# Antibody substitutions against a bacterial four helix bundle protein

The target is a four helix bundle protein from bacteria: MRSATSIGANANEASAAQTKKDFIAKMAISSKEARETHYWLRLLQKSQLVPLDYNDYILQIEELIRIITAIVKTSQNNLKR

The starting antibody Fv, with each chain numbered sequentially: VH: QVQLVQSGAEVKKPGASVKVSCKAFGYTFTGFSIHWVRQAPGQGLEWVGWIFIELDLTNYAQKFQGRVTMTRDTSISTAYMELSRLRSDDTAVYYCARLGESMDMGGAFLYWGQGTMVTVSS VL: DIQMTQSPSSVSASVGDRVTIACRASQSIDNELNWYQQRPGKAPQLLIYAASSLQSGVPSRFSGSGSGTDFTLTINSLQPEDFATYYCQQGYADPTTFGGGTKLEIK

Computed backbone of the complex, before any changes:
């Protein structure tokens, strides 16, 4: 899954970020890609265009979305200080 | 049925390390994170960190950064927490926990291991 | 970090009483406030999630309310098995944090 690899690359890039604003921007990119991946996986599951069991992938992307959301909220709160 | 089963109690001396295991049953192990929460005797709950199993991605509470390492072995559905350079104030029950399945559950820990007592004494 | 302040730290009550426990967050956490019961020697158990949703298998005498920063757990008609310690926890942001706990004791 190319999208899962891109999410990992963006998270790694965020960990190397020099400022809090740069970190938040990179994590927001990962969030967008995770939500797009979630959309495509649900569409593929519903359509069965490629006949696979997508349940495990959907669980994994949902957990990743939860993680990214919590991290972004923490970083945004730290900026307001 | 989702179940988390932890390794047994440990007694350690200051300066040693401890590695606690958490074996998962009844769900897709790689679909979730495992969180670790500790509780010193007579005290409240303190979050240690999480590991997202699929990506081997970790996040630790600042207090433990540099002393804790969380790992997993997906072939046996087991997560680990290792705490190094132990001190007497690391004496606690260590729990593994997992979030509920629904994204609208407010980040609640629905499933808990039975806890592992780690005692650090000279 | 989001600080969770629980009050009271302990309460003494009788079977049949109505008890309320408060939890205040140092900043808005929307509805991402969860409540746990812990009996001595046992792991915590989820009672209420997302401020007001009752977890499956939890008796209806437990209820939760609030949003933003101020939250309440209510136990109506206290039963002998309810004497335990109660914790709130915010799942809104990393690090997730817990209140200091409220010990409910039999009078």
């Amino acid at each position: 899954m190319r999208s899962a690899t891109s999410i990992g690359a963006n998270a790694n890039e965020a960990s190397a970020a020099q400022t809090k604003k740069d970190f938040i921007a990179k994590m927001a990119i990962s969030s967008k890609e995770a939500r797009e991946t979630h959309y495509w996986l649900r569409l593929l599951q519903k359509s069965q265009l490629v006949p696979l069991d997508y349940n495990d992938y959907i669980l994994q992307i949902e957990e990743l979305i939860r993680i990214i959301t919590a991290i972004v909220k923490t970083s945004q709160n730290n900026l307001k200080r | 049925q989702v179940q988390l089963v932890q390794s047994g109690a440990e007694v350690k001396k200051p300066g040693a390390s401890v590695k606690v295991s958490c074996k998962a049953f009844g769900y897709t192990f790689t679909g979730f994170s495992i969180h670790w929460v500790r509780q010193a005797p007579g005290q409240g709950l303190e979050w240690v960190g999480w590991i997202f199993i699929e990506l081997d991605l970790t996040n630790y509470a600042q207090k433990f950064q540099g002393r804790v390492t969380m790992t997993r072995d997906t072939s046996i559905s087991t997560a680990y927490m290792e705490l190094s350079r132990l001190r007497s104030d690391d004496t606690a029950v260590y729990y593994c926990a997992r979030l509920g399945e629904s994204m609208d559950m407010g980040g609640a820990f629905l499933y808990w291991g039975q806890g592992t007592m780690v005692t650090v004494s000279s | 970090d989001i600080q969770m302040t629980q009050s009271p730290s302990s309460v003494s009550a009788s079977v049949g009483d109505r008890v309320t426990i408060a939890c205040r967050a140092s900043q808005s956490i929307d509805n991402e406030l969860n409540w746990y019961q812990q009996r001595p020697g046992k792991a915590p158990q989820l009672l209420i999630y997302a401020a007001s949703s009752l977890q499956s298998g939890v008796p209806s005498r437990f209820s939760g309310s609030g949003s933003g920063t101020d939250f309440t757990l209510t136990i109506n008609s206290l039963q002998p098995e309810d004497f335990a310690t109660y914790y709130c926890q915010q799942g809104y942001a990393d690090p997730t944090t817990f209140g200091g706990g409220t010990k409910l004791e039999i009078k």

All structures here are computed models, so every effect on binding is a prediction rather than a measurement.

## Heavy-chain and light-chain contacts along the helix

Does heavy-chain W50Y make the starting antibody a better binder? Yes, it is predicted to. Trp50, in CDR-H2, rests against target Ile67, and Tyr50 does the same. Either aromatic ring suits this hydrophobic side chain, so the contacts do not explain the gain. This mutant becomes the best design so far.

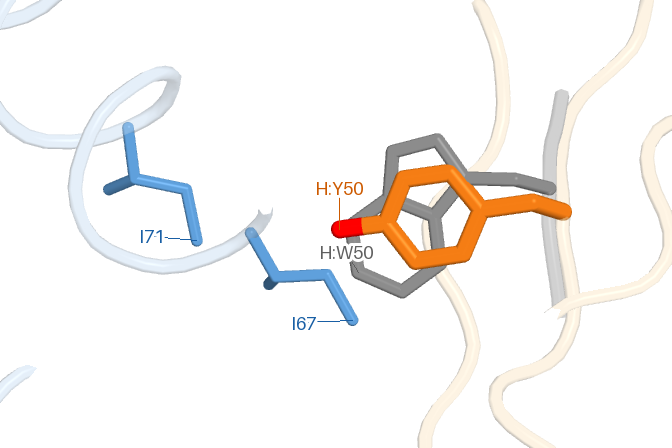
Heavy-chain W50Y, with the old side chain in gray, the new one in orange, and target Ile67 and Ile71 in blue. The close-ups each come from a single predicted structure, whose polar contacts are dashed; only those that persist from model to model count as bonds in the text.

Does a mutant with heavy-chain S33H plus light-chain A93T and D94F bind more tightly than the best design so far? No, it is predicted to bind far less tightly. Heavy-chain Ser33 hydrogen-bonds to target Glu63 through both backbone and side chain. Light-chain Ala93 only grazes the target, while the Asp94 backbone bonds to target Thr74. The mutant cannot be placed reliably, so its contacts are unknown. Losing the serine hydroxyl may matter, but the substitutions cannot be judged separately, and none is kept.

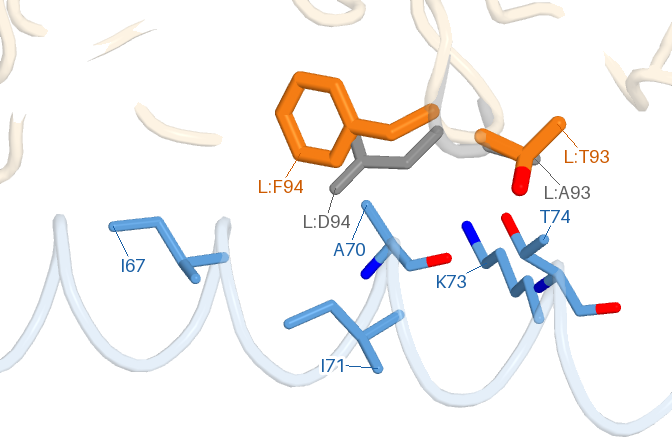
Light-chain D94F and A93T laid onto the earlier pose, beside target Ile67, Ala70, Ile71, Lys73 and Thr74.

How does predicted affinity change with heavy-chain T30S, S33F and S102R? It falls sharply. Beforehand, Thr30 hydrogen-bonds to target Gln60, Ser33 bonds to target Glu63, and Ser102 brushes target Arg66. Afterward there is no trustworthy pose, and the mutant is dropped. Like the previous one, it puts a ring in place of Ser33, which suggests, without proving, that this position needs a small hydrogen-bond donor.

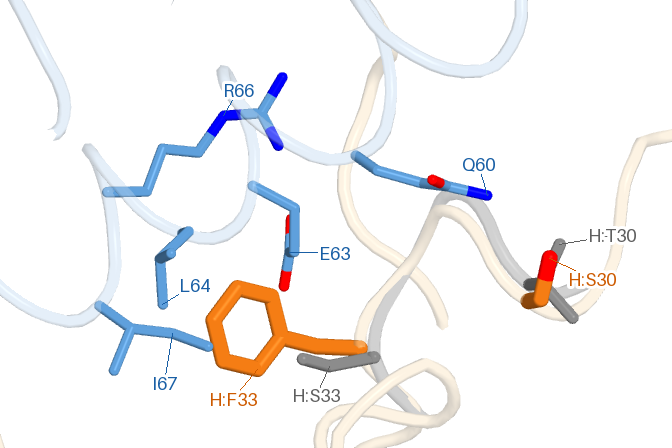
Heavy-chain S33F and T30S laid onto the earlier pose, beside target Gln60, Glu63, Leu64, Arg66 and Ile67.

## CDR-H3 beside target Arg66

Is heavy-chain G107N likely to hurt the interaction? No, it is predicted to help. Gly107 has no lasting contact with the target, whereas Asn107 lightly touches target Arg66 and Ala70. Heavy-chain Met103 also comes to lie against that arginine. Because the asparagine's own contact is so light, part of the benefit may come from how the loop settles. Asn107 is carried forward.

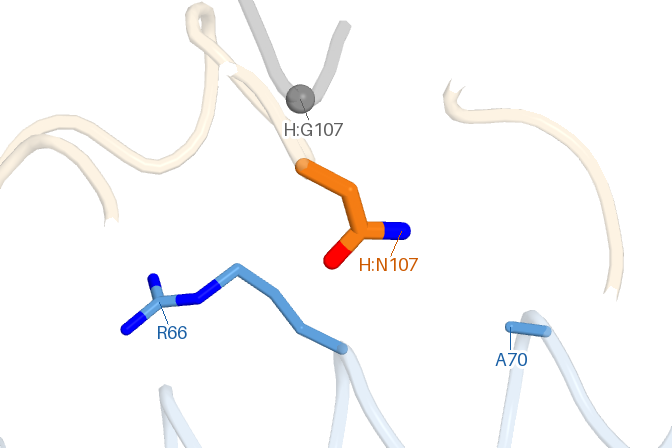
Heavy-chain G107N with target Arg66 and Ala70.

Would heavy-chain G106Y make binding worse or better? Neither, according to the prediction. Gly106 skims target Arg66, while Tyr106 finds no steady partner, and heavy-chain Leu99 loses its packing on the arginine. The loop seems to have room for a ring but no use for it, so Gly106 stays.

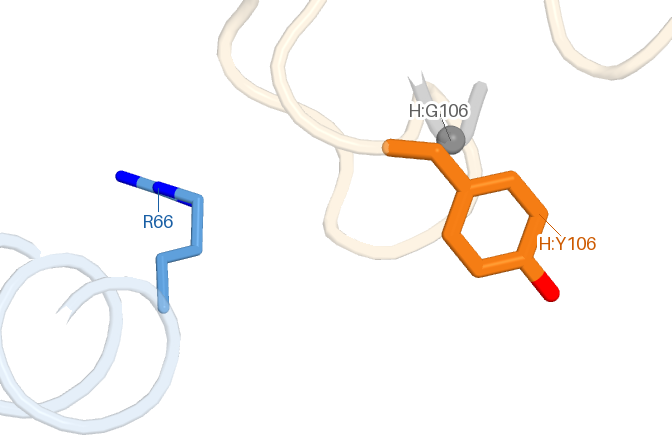
Heavy-chain G106Y with target Arg66.

## The flanks, near target Gln60 and Ala70

Do heavy-chain F32Y and E54S, together with light-chain T96L, make a better binder? No, the prediction is a worse one. Heavy-chain Tyr32 lies against target Leu59 as Phe32 does. Heavy-chain Glu54 touches target Lys21 and Gln60, whereas Ser54 gives up the lysine and adds a hydrogen bond to the glutamine. Light-chain position 96 has no steady target contact either way. No single cause stands out, and all three substitutions are set aside.

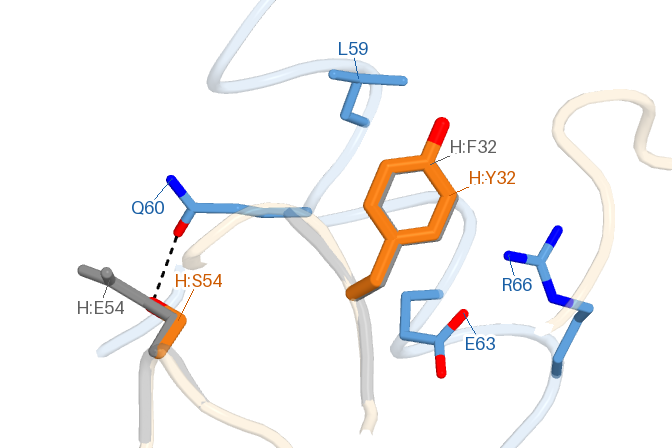
Heavy-chain E54S and F32Y, with the old binder laid onto the new pose, near target Leu59, Gln60, Glu63 and Arg66.

Does the light-chain D94W mutant bind more tightly than the best design so far? No, about as tightly in the model. Like Asp94, Trp94 touches target Ala70 and bonds through its backbone to target Thr74. It adds packing on target Ile67 and Ile71 and a hydrogen bond to the Ile67 backbone, while the heavy chain gains contacts with target Gln60 and Glu63. The extra contacts bring no clear benefit, and Asp94 remains.

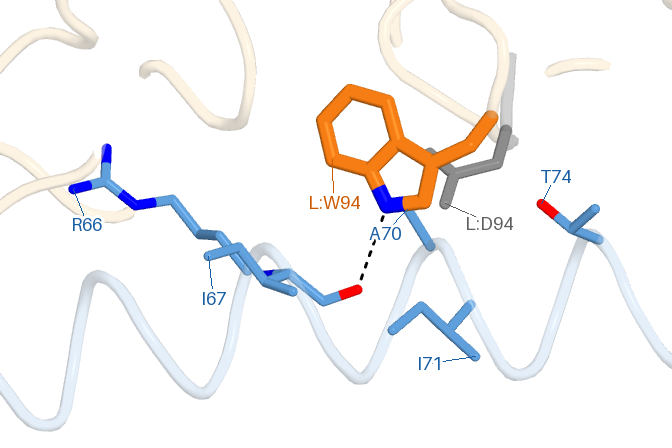
Light-chain D94W, with the old binder laid onto the new pose, near target Ile67, Ala70, Ile71 and Thr74.

What happens to predicted affinity with heavy-chain G31T? It rises. Gly31, in CDR-H1, hardly reaches the helix, but Thr31 sits against target Leu59 and Gln60. Elsewhere, the backbones of heavy-chain Thr30 and Gly100 gain hydrogen bonds to target Gln60 and Arg66, respectively, and heavy-chain Phe32 meets target Glu63. A short branched side chain probably fills space that glycine leaves empty. Thr31 is carried forward.

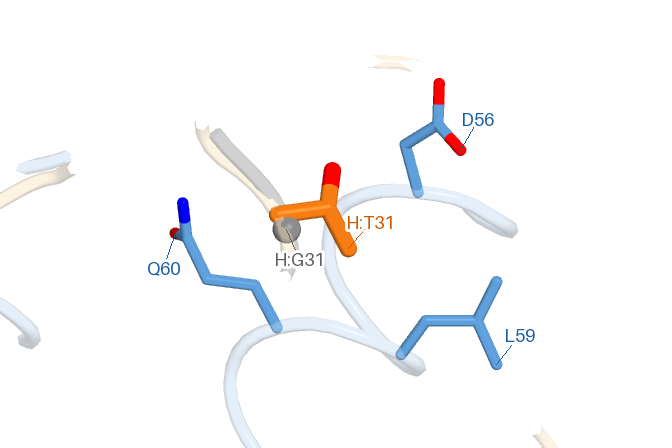
Heavy-chain G31T, with the old binder laid onto the new pose, near target Asp56, Leu59 and Gln60.

Are heavy-chain T31V and Y50W, combined with light-chain Y92Q, likely to hurt binding? No, they are predicted to help. Heavy-chain Val31 swaps threonine's hydroxyl for a methyl group and reaches target Asp56 as well as Leu59 and Gln60. The restored heavy-chain Trp50 covers target Ile71 along with Ile67. Light-chain Gln92 leans on target Lys73 as tyrosine does, although light-chain Glu32 loses its salt bridge to that lysine.

In CDR-H3, Leu99 gains packing on target Glu63, and Ser102 and Asn107 gain hydrogen bonds with target Arg66. A closer overall fit may outweigh the lost salt bridge, but no one substitution can take the credit. All three join the best design so far.

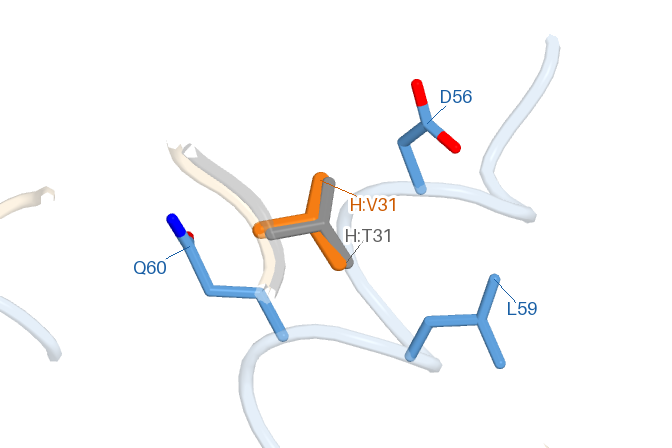
Heavy-chain T31V with target Asp56, Leu59 and Gln60.

Would heavy-chain F32Y on its own make binding worse or better? Neither, in the prediction. Phe32 now touches target Leu59 and Glu63, while Tyr32 keeps only the glutamate. The added hydroxyl appears tolerated, hinting that it was not the main problem in the earlier triple mutant, though the background differs. Phe32 is retained.

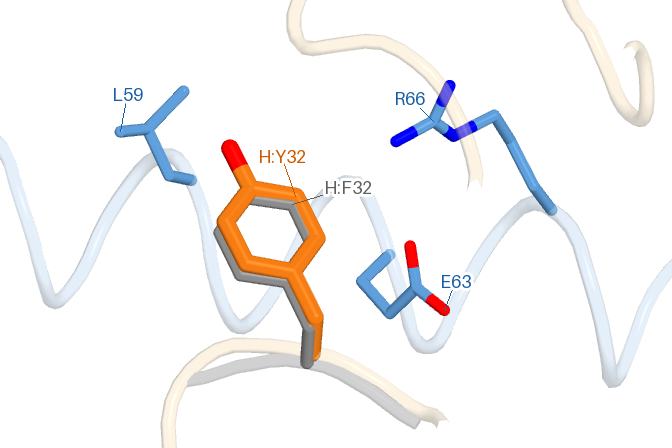
Heavy-chain F32Y with target Leu59, Glu63 and Arg66.

## Hydrogen bonds from target Gln60 to Thr74

Does heavy-chain S102W make a better binder? No, it is predicted to make a worse one. Both Ser102 and Trp102 bond to target Arg66 through the backbone, so the large ring adds no contact. Meanwhile, heavy-chain Asn107 loses its hydrogen bond and packing with that arginine. The bulk may unsettle the loop, though these losses need not be the cause. Ser102 stays.

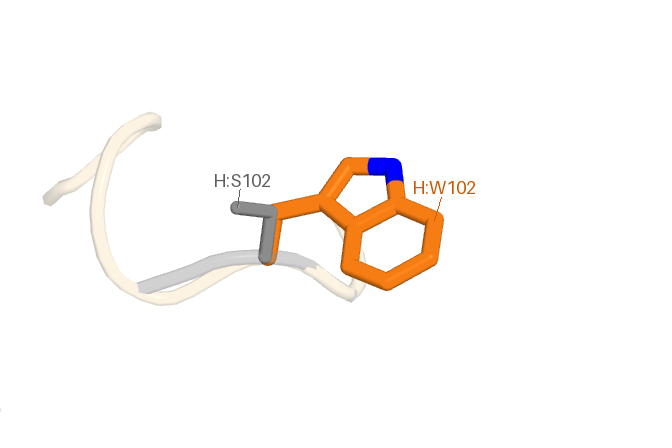
Heavy-chain S102W, with no target residue close enough to be drawn.

Does the light-chain A93G mutant hold the target more tightly than the best design so far? No, predicted binding is about the same. Ala93 rests on target Lys73, while Gly93 only brushes target Ala70 and Thr74. A backbone hydrogen bond between light-chain Asp94 and target Ala70 also disappears. Both lost contacts seem dispensable, but with nothing gained, Ala93 is kept.

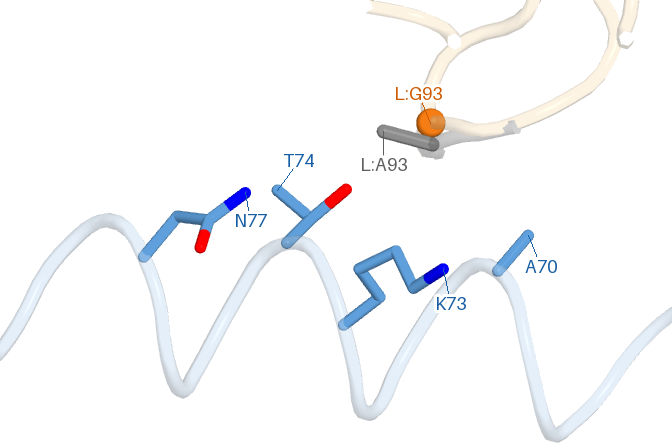
Light-chain A93G with target Ala70, Lys73, Thr74 and Asn77.

How does predicted affinity respond to heavy-chain F32L, S33L and F52E? It drops steeply. All three original residues contact target Glu63, and Phe52 also spreads over target Gln60, Leu64 and Ile67. The mutant has no dependable pose. Plausibly, Glu52 brings a negative charge to a partly hydrophobic patch that already carries one, while Leu33 cannot replace serine's side-chain hydrogen bond. Their individual effects are unknown, and the mutant is discarded.

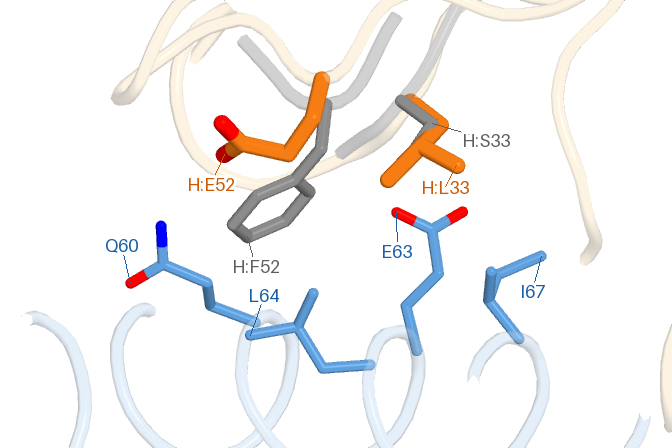
Heavy-chain F52E and S33L with target Gln60, Glu63, Leu64 and Ile67.

Is heavy-chain E54G likely to weaken the interaction? No, it is expected to stay much the same. Glu54 lies against target Gln60 and hydrogen-bonds to it, whereas Gly54 scarcely touches it. That bond may be worth little because water can satisfy both partners instead. The design keeps Glu54.

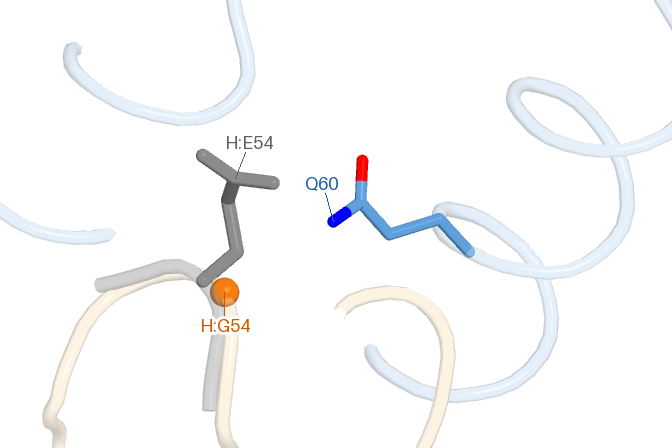
Heavy-chain E54G with target Gln60.

Would light-chain D94E make binding worse or better? Worse, by the prediction. Glu94 preserves aspartate's charge, its packing on target Ala70 and its backbone bond to target Thr74. It loses the backbone bond with Ala70 and the contact with target Ile71. Heavy-chain Leu99 also parts from target Glu63, and heavy-chain Asn107 from target Arg66. Tryptophan was tolerated here, so size alone is an unlikely cause. The longer acid may instead place its charge awkwardly. Asp94 stays.

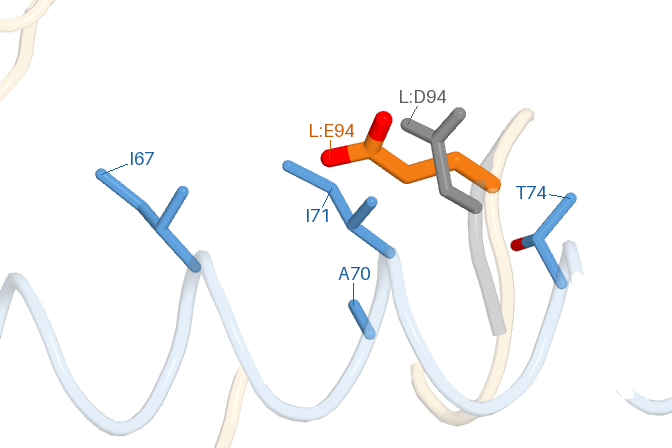
Light-chain D94E with target Ile67, Ala70, Ile71 and Thr74.

## CDR-H3 across target Glu63 and Arg66

Does heavy-chain G106R make a better binder? No, the model gives a far worse one. Arg106 keeps the backbone hydrogen bond that Gly106 now makes to target Arg66, and even packs against it. However, heavy-chain Ser102 loses its bond to Arg66, and heavy-chain Phe32 and Leu99 come away from target Glu63. Since tyrosine was tolerated here earlier, repulsion between the two arginines is a likelier explanation than bulk. Gly106 is retained.

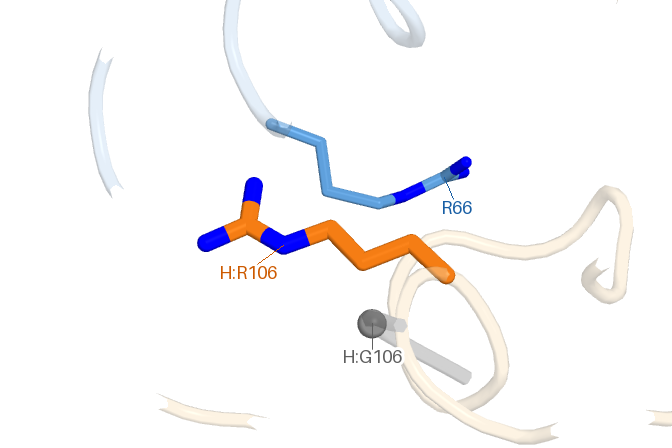
Heavy-chain G106R with target Arg66.

Does the heavy-chain L99F mutant bind more tightly than the best design so far? No, it is predicted to bind about as tightly. Leucine and phenylalanine both lie against target Glu63 and Arg66, so either hydrophobic shape seems to serve. Heavy-chain Asn107 again loses its hold on Arg66, this time without a clear penalty, so that loss alone is a poor explanation for earlier declines. Leu99 stays.

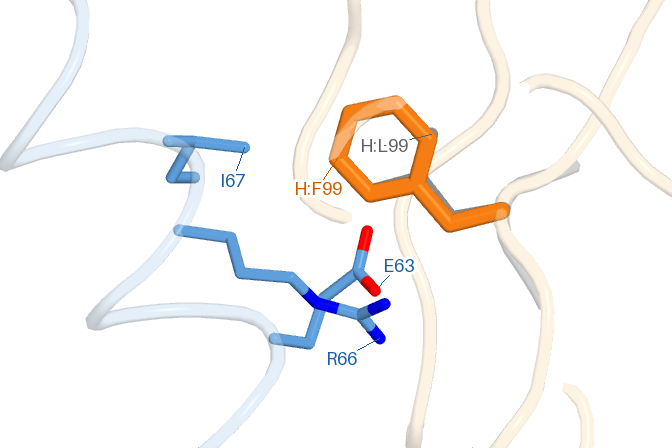
Heavy-chain L99F with target Glu63, Arg66 and Ile67.

## The whole interface

The best design overall comes from the mutant combining heavy-chain T31V and Y50W with light-chain Y92Q. Relative to the start, it carries heavy-chain G31V and G107N and light-chain Y92Q. It is predicted to bind far better, with moderate confidence in the modeled interface.

Its sequence is: VH: QVQLVQSGAEVKKPGASVKVSCKAFGYTFTVFSIHWVRQAPGQGLEWVGWIFIELDLTNYAQKFQGRVTMTRDTSISTAYMELSRLRSDDTAVYYCARLGESMDMGNAFLYWGQGTMVTVSS VL: DIQMTQSPSSVSASVGDRVTIACRASQSIDNELNWYQQRPGKAPQLLIYAASSLQSGVPSRFSGSGSGTDFTLTINSLQPEDFATYYCQQGQADPTTFGGGTKLEIK

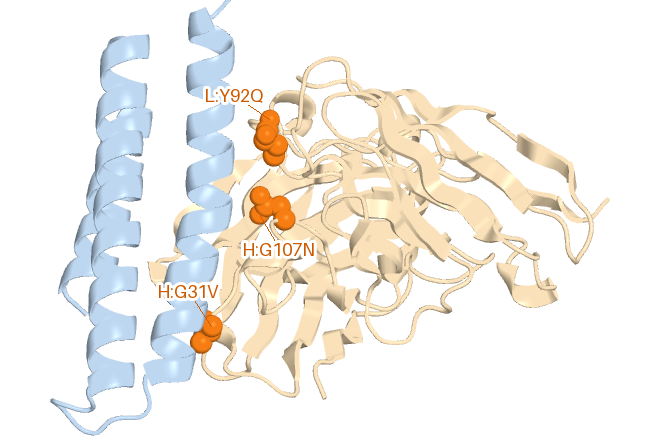
The final complex, with the target pale blue, the binder pale orange and side chains that differ from the start as orange spheres.

The predictions favor a binder that follows the helical face from target Asp56 to Thr74, with the heavy chain making most of the contact. In that chain, they favor a short branched residue at 31 against target Leu59 and Gln60, and aromatic rings at 32, 50 and 52, the last two covering target Ile67. Heavy-chain Ser33 looks worth preserving opposite target Glu63, although it and Phe52 were only changed alongside other residues.

Around target Arg66, the models favor backbone hydrogen bonds from CDR-H3, with hydrophobic residues at heavy-chain 99 and 103, serine at 102 and asparagine at 107. Light-chain 94 accepts aspartate or tryptophan beside target Ala70 and Thr74.

The predictions argue against arginine at heavy-chain 106, tryptophan at heavy-chain 102 and glutamate at light-chain 94 and, less certainly, against bulk at heavy-chain 33 or negative charge at heavy-chain 52.